Editing a minibinder against Actinomadura cysteine dioxygenase

The surface this binder covers on Actinomadura cysteine dioxygenase spans a short helical stretch, several loops and parts of nearby strands. Aromatic rings, prolines and small nonpolar side chains lie there alongside charged residues and exposed backbone. Every structure and outcome here is computed rather than measured, with each effect resting on a prediction of the interface.

Target sequence: MVPDLTMRGQDDPHGRAVAVRPPTAGQLAARVRELAARPDEWWRLVRFDADRPRNVPLDDETWLTTWLTTWPPGHGGTVHGGVSTLVAGELAVVTITERGVTERPLRANRVRVHGASQALTNPGPAFAVSLHAGVAR

Starting binder sequence: GKSLIIKLYAKASQKIFDALAGMDSPEDAKNTIDSKMEEFEEKIIEYLSKDDDGEKLEEILKKIMQRIESFFEMLMKLFEAQ

Structure prediction before any mutation:
């Protein structure tokens, strides 16, 4: 079942009605900024997987979700949800242009608002950790 | 190869985080991180030495260890500061 994501209300075929406006980019950024300022709420949840990036859910509310991602060195993936921040290690935005593939480093502890998705990679030799927020599904 | 080094790093990192979970002293946390980093470095040196790459491996290890140490320094600051 795919939930209806309309802005004025949210109904599904099972009769559950939720009158929830989706969060703004600013609200998502504020939530991620809050989490970044309180590492004691999430650092113990970090998982080190050598084979692929690992997502760990933090908040799972009716209107927004937040999660962290641990990135092994040399690995990348696509992030959905619209808001990201780098809190440890190195990450770069991967962009495909007419001239080829470019990688642009993220600045640590700066909240980035991106569209529906963004390709990231860990170019460094250490694990990286990032926090993310998006509209709940 | 490179995959094994990343696996050793992942395992060491998880052991450090598991050990830190039970600590309430920044001094003890720093000592634990330092000790575990030395163990990890020794394991990487032992692994790389099996490939007979000599001085090239030592330089590569130094760069890896510098980056990993920077990562754990950042985590230690997060642990201490609030």

The binder has 82 residues and initially meets the target with its first and third helices. Each mutant is made from, and compared with, the best design so far, called the template. Edits always refer to binder residues.

Problem: Do Q14F and L75Y weaken or strengthen the binder's predicted grip?

Solution: They weaken it greatly, leaving no reliable pose. Binder Q14 hydrogen-bonds to the backbone of target F48, which a phenylalanine side chain cannot do, while binder L75 has no steady contact to lose. The missing bond is a plausible cause, but either edit could be responsible. The template stays.

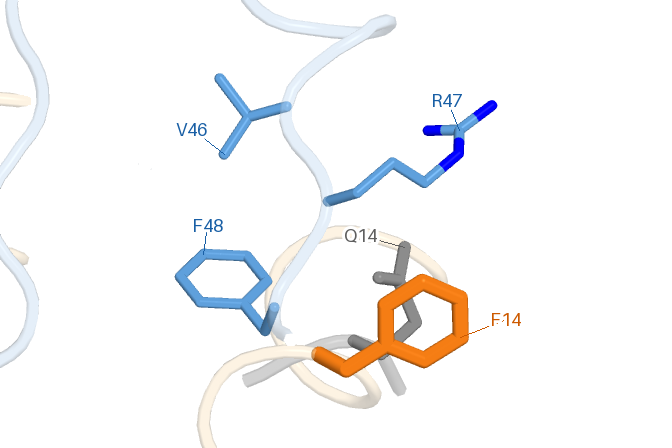
Q14F, laid onto the earlier design's pose, near target V46, R47 and F48, with the old side chain gray, the new one orange and target residues blue. Only one of the repeated predictions is pictured each time, with dashes for its possible hydrogen bonds; the text counts only contacts that most of the models share.

Problem: Do I6L and K63S bring a gain in predicted affinity?

Solution: No, it is about unchanged. Binder L6 keeps isoleucine's contacts with target A50 and P73 and adds P72 and F127, while serine gives up binder K63's faint touch on target P125. A longer list of contacts need not mean a better design, and neither edit is kept.

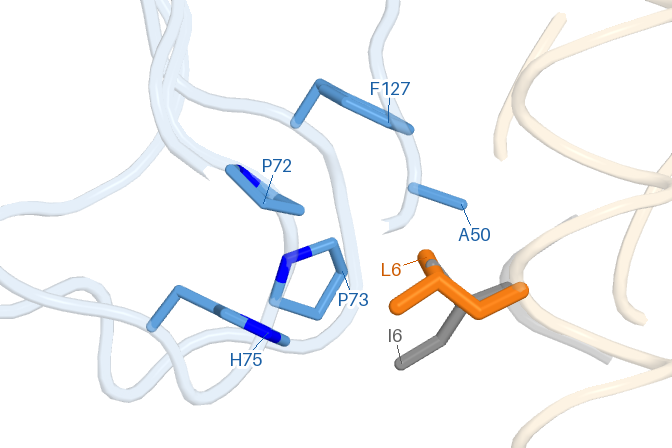
I6L beside target A50, P72, P73 and F127.

Problem: Suppose L75F and F79I are present. Is this predicted to be a poorer binder?

Solution: No, a better one. Where leucine makes no steady contact, binder F75 rests against target W43 and V46, and binder I79 retains the contact with W43. Fuller coverage of this nonpolar patch probably helps, though the edits are not tested separately. This mutant becomes the template.

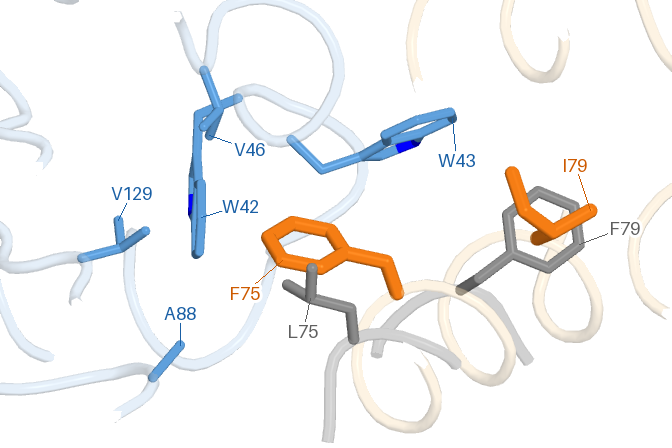
L75F and F79I near target W43 and V46.

Problem: Does F71R hurt predicted binding?

Solution: Yes, severely, and the binder can no longer be placed with confidence. Binder F71 sits among target F48, A88, F127 and V129. Arginine would push a long, charged side chain into this hydrophobic cluster, probably with nothing to offset the charge. The edit is dropped.

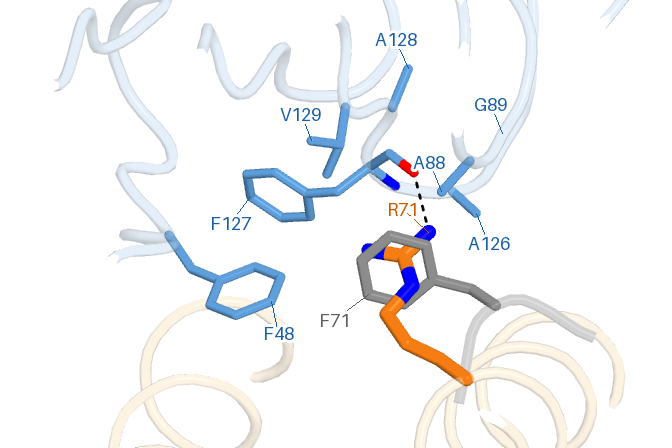
F71R among target F48, A88, F127 and V129.

Problem: Is the modelled grip weaker or stronger with K7L, A21G and F75S?

Solution: Much weaker, with no dependable pose. In the template, binder K7 touches target A50, binder A21 grazes target W43 and R44, and binder F75 covers target W43 and V46. Trading that ring for a small polar serine is a likely cost, although the other edits may contribute. None is kept.

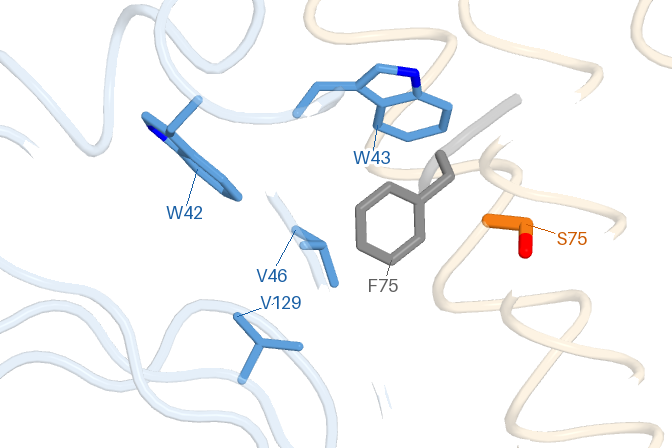
F75S near target W43 and V46.

Problem: Is L20M predicted to be a gain-of-affinity edit?

Solution: No, the prediction hardly moves. Methionine leans on target W43 just as leucine does, suggesting that this contact accepts nonpolar side chains of different shapes. The template keeps L20.

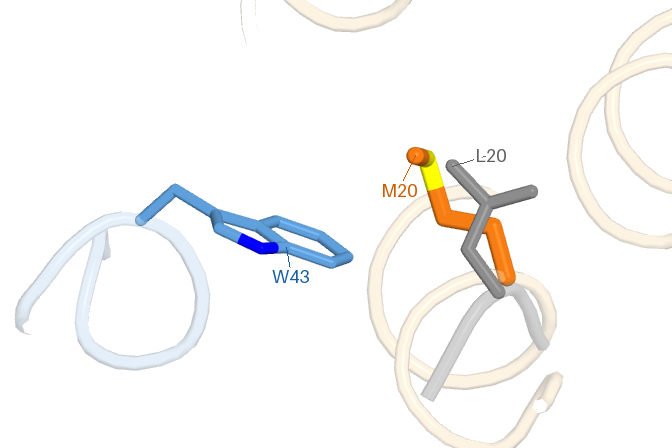
L20M beside target W43.

Problem: With I6V, A10Q and L78M, does the design become a poorer binder in the model?

Solution: Yes, far poorer, and its placement becomes uncertain. Binder I6 touches target A50 and P73, and binder L78 touches target P39 and W43. Binder A10 nestles against target F48, A50 and F127, where a longer, polar glutamine may not fit. The causes cannot be separated, and the template stands.

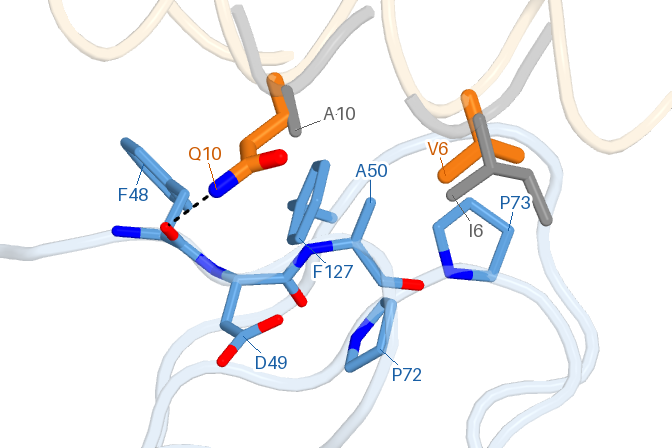
A10Q and I6V near target F48, A50, P73 and F127.

Problem: Do F17Q, A19S and A29I hurt computed binding?

Solution: No, they help. Binder F17 lies against target W43, V46 and F48, whereas glutamine hydrogen-bonds to the backbone of W43, R44 and V46 and still touches F48. Binder I29 newly reaches target W43 from the second helix, while position 19 stays out of contact. Binder M23 and D24 also engage target R44, through a backbone hydrogen bond and a salt bridge, although a few contacts elsewhere fade. Satisfying exposed backbone may suit this spot better than covering it with a ring, but the credit is shared. All three edits enter the template.

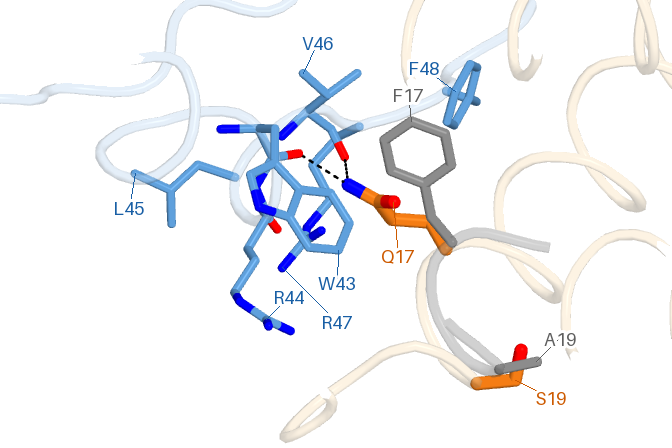
F17Q and A19S, with target W43, R44, V46 and F48.

Problem: What do S13L and F71N do to the predicted grip?

Solution: They weaken it. Binder L13 adds target F127 to serine's contact with F48. Binder N71 hydrogen-bonds to the backbone of target F127 but gives up the ring's contacts with V46, F48 and V129. Binder A10, Q14 and F72 also lose touch with target F48, although binder F75 reaches it. The fit around that ring seems disturbed, and both edits are set aside.

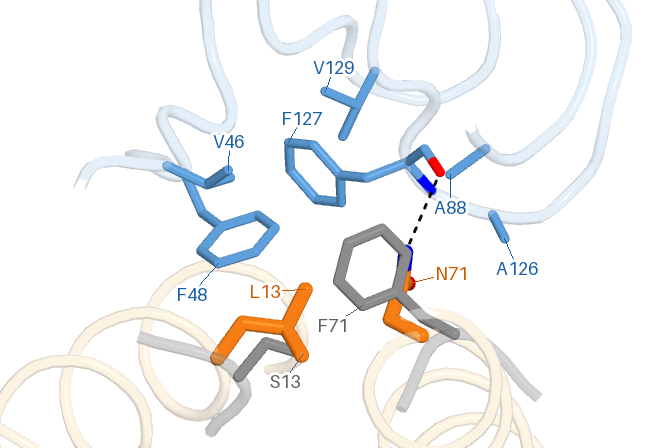
F71N and S13L near target F48, F127 and V129.

Problem: Do Y9V and F71S raise the expected affinity?

Solution: No, it stays about level. Binder V9 still touches target F127 but loses tyrosine's hydrogen bond to its backbone and the contact with A126. Binder S71 touches only target F48. The contacts do not explain why so much can go at so little cost. Still, a ring at 71 appears dispensable here, so arginine's charge or length probably matters in F71R. The template is unchanged.

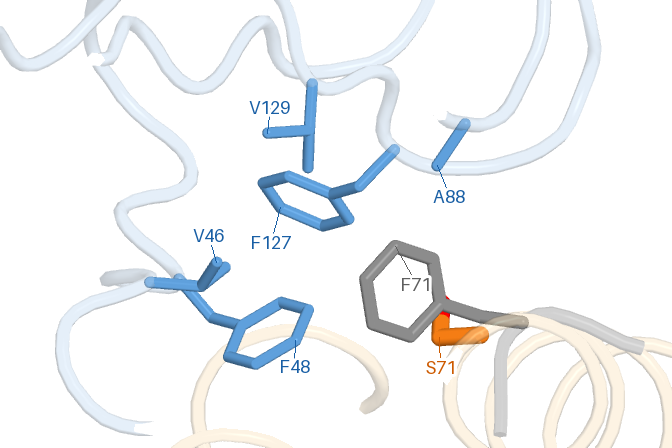
F71S with target V46, F48, F127 and V129.

Problem: Suppose A10I, Q17N and I79F are introduced. Does the model give a poorer binder?

Solution: Yes, a much poorer one, lacking a credible pose. Isoleucine adds bulk where binder A10 meets target F48, A50 and F127. Asparagine may be too short for binder Q17's hydrogen bonds to the target backbone, while I79F restores the original ring beside target W43. No single edit can be blamed, and none is kept.

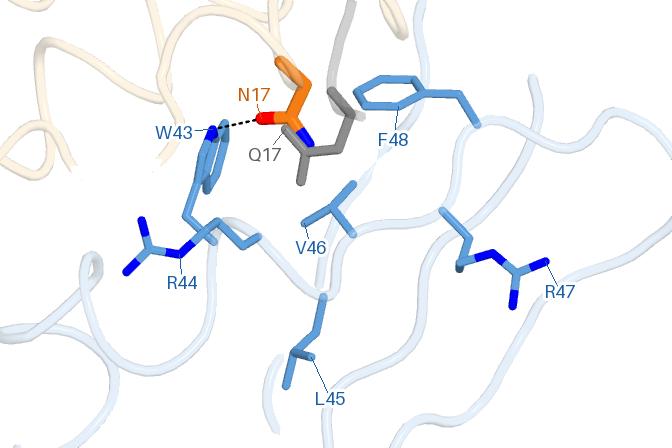
Q17N near target W43, R44, V46 and F48.

Problem: Do Y9T and A21G harm predicted binding?

Solution: No, they improve it. Binder T9 keeps contact with target F127 but loses A126 and the backbone hydrogen bond, and glycine removes binder A21's slight touch on target R44. These losses do not explain the gain, though glycine may let the binder's loop settle more comfortably. Both edits join the template.

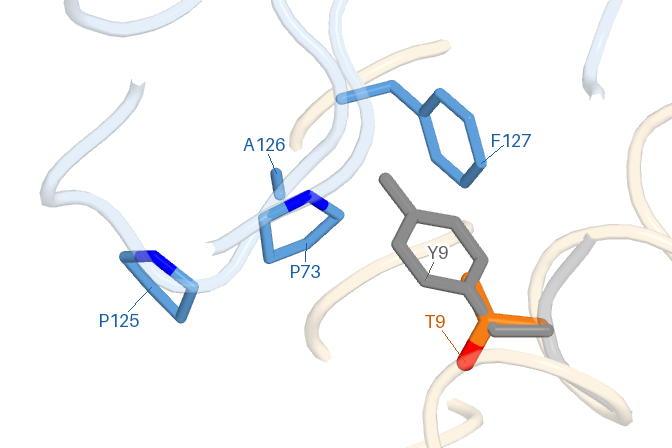
Y9T beside target A126 and F127.

Problem: Do A10I and L78Y loosen or tighten the computed grip?

Solution: They loosen it drastically, and no trustworthy pose emerges. Both enlarge a contacting side chain: binder A10 against target F48, A50 and F127, and binder L78 against target P39 and W42. Crowding at position 10 is a recurring suspect, though tyrosine may also interfere. The template stays.

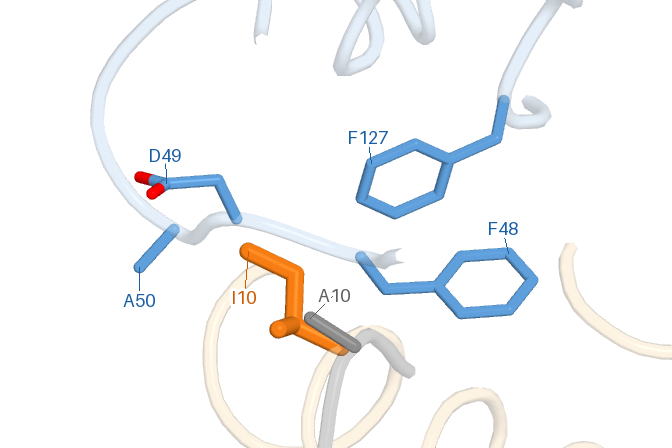
A10I among target F48, A50 and F127.

Problem: Is the pair S13D and F75Y a gain in modelled affinity?

Solution: No, it is a large loss, with the pose left in doubt. Aspartate would put a charge where binder S13 meets target F48, and tyrosine adds a hydroxyl where binder F75 meets target W43 and V46. Either could be costly to bury against nonpolar groups. Both are discarded.

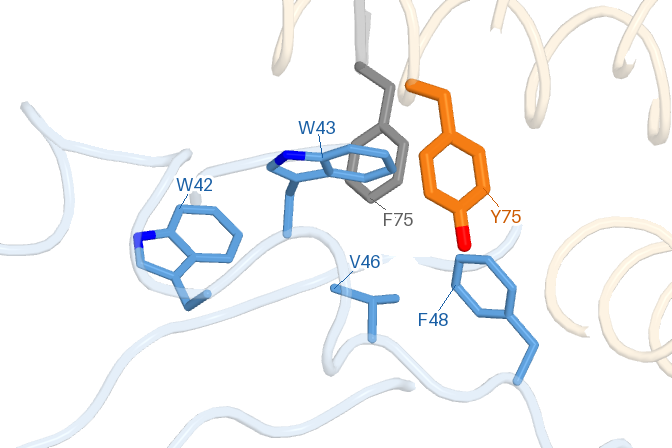
F75Y near target W43, V46 and F48.

Problem: If I6M and L20Q are present, is a poorer binder expected?

Solution: Yes, far poorer, with no convincing placement. Binder I6 contacts target A50 and P73, and binder L20 contacts target W43. Since methionine is tolerated at 20, glutamine's polarity may be the trouble, but the flexible methionine at 6 cannot be cleared. The template holds.

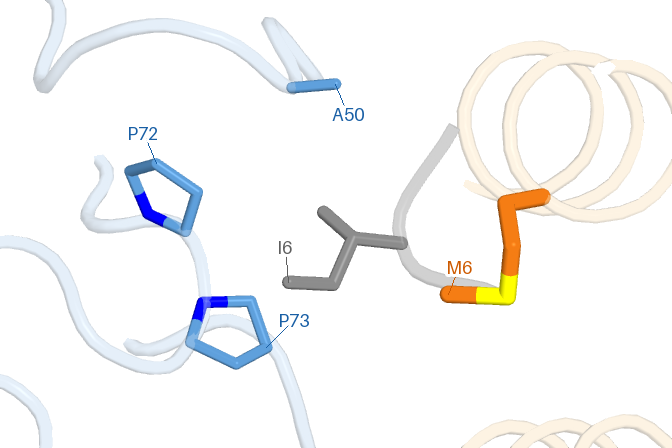
I6M, laid onto the earlier design's pose, near target A50, P72 and P73.

Problem: Do A10I and Q82A hurt binding in the prediction?

Solution: Yes, heavily, and the pose is unreliable. Alanine removes the side chain of binder Q82, a residue that touches target P39 and D40 and hydrogen-bonds to the D40 backbone. However, A10I has now accompanied a large loss with different partners, which points to limited room beside target F48, A50 and F127. Neither edit is kept.

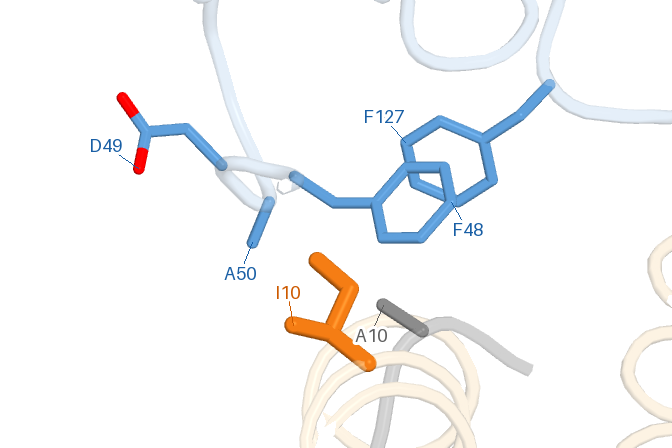
A10I next to target F48, D49, A50 and F127.

Problem: Does R67A weaken or strengthen the expected grip?

Solution: It strengthens it. Binder R67 touches target P125 and hydrogen-bonds to its backbone, whereas alanine simply rests on target A126. The gain belongs to this edit alone. Perhaps a small, helix-favoring residue fits this loop more easily than a long, charged one. R67A enters the template.

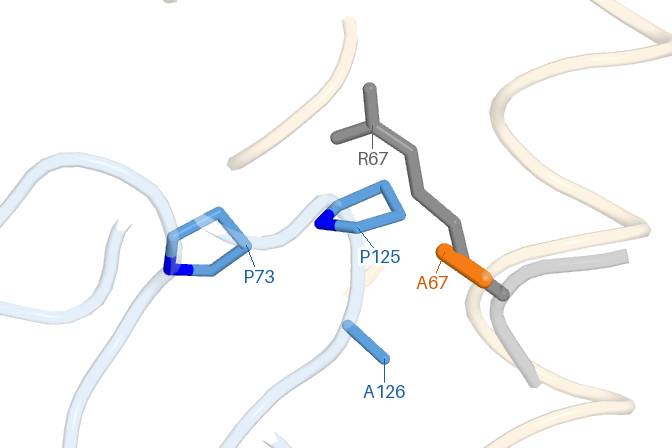
R67A near target P125 and A126.

Problem: Do K2R, L20I and L78H increase predicted affinity?

Solution: No, it is essentially unchanged. Binder position 2 remains out of contact, and binder I20 keeps leucine's contact with target W43. Binder H78 retains target P39, adds W42 and V87, and hydrogen-bonds to the V87 backbone. The extra contacts bring no net benefit, so the template stays.

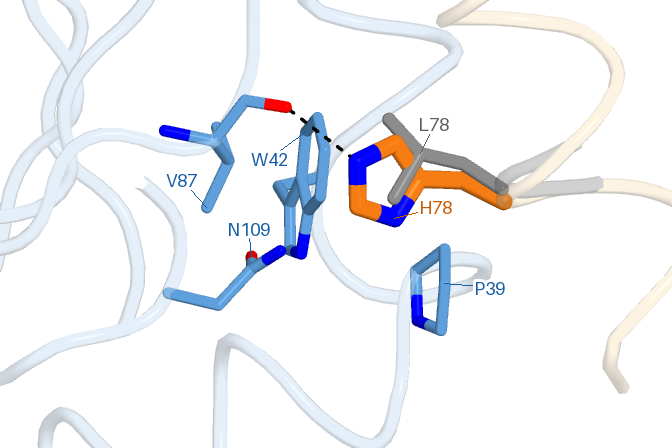
L78H near target P39, W42 and V87.

The best design overall is therefore the R67A mutant, which also carries Y9T, F17Q, A19S, A21G, A29I, L75F and F79I. It is predicted to bind far better than the starting design, and its interface is modelled with confidence.

Final binder sequence: GKSLIIKLTAKASQKIQDSLGGMDSPEDIKNTIDSKMEEFEEKIIEYLSKDDDGEKLEEILKKIMQAIESFFEMFMKLIEAQ

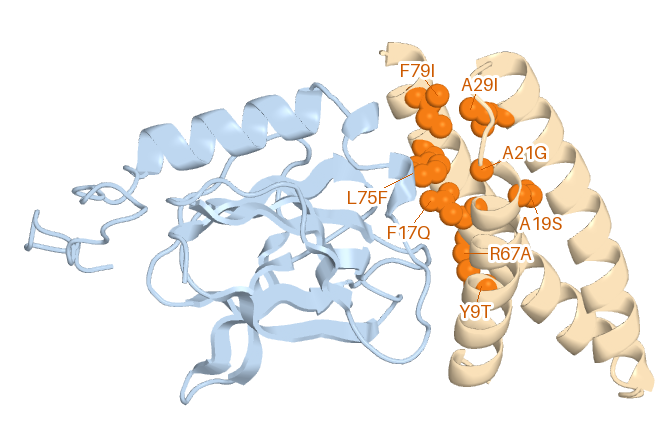
The whole final complex, with the target pale blue, the binder pale orange and side chains that differ from the start as orange spheres.

For this target, the predictions favor nonpolar cover for W43, V46, F48 and F127, combined with hydrogen bonds to nearby backbone. On the binder, that means phenylalanine at 75 and aliphatic side chains at 20, 29 and 79 around target W43. The best design keeps phenylalanine at 71 against target F48, though serine is tolerated in one pairing. Binder glutamines at 14, 17 and 82 meet the target backbone, and binder D24 pairs with target R44. Small residues are favored at binder positions 9, 10, 13 and 67, with a branched nonpolar one at 6.

The predictions argue most directly against arginine at binder position 71, and prefer alanine to it at 67. On evidence from combined edits, they also disfavor bulk at 10, charge at 13, polar groups at 20 and 75, and replacing the backbone-bonding glutamines.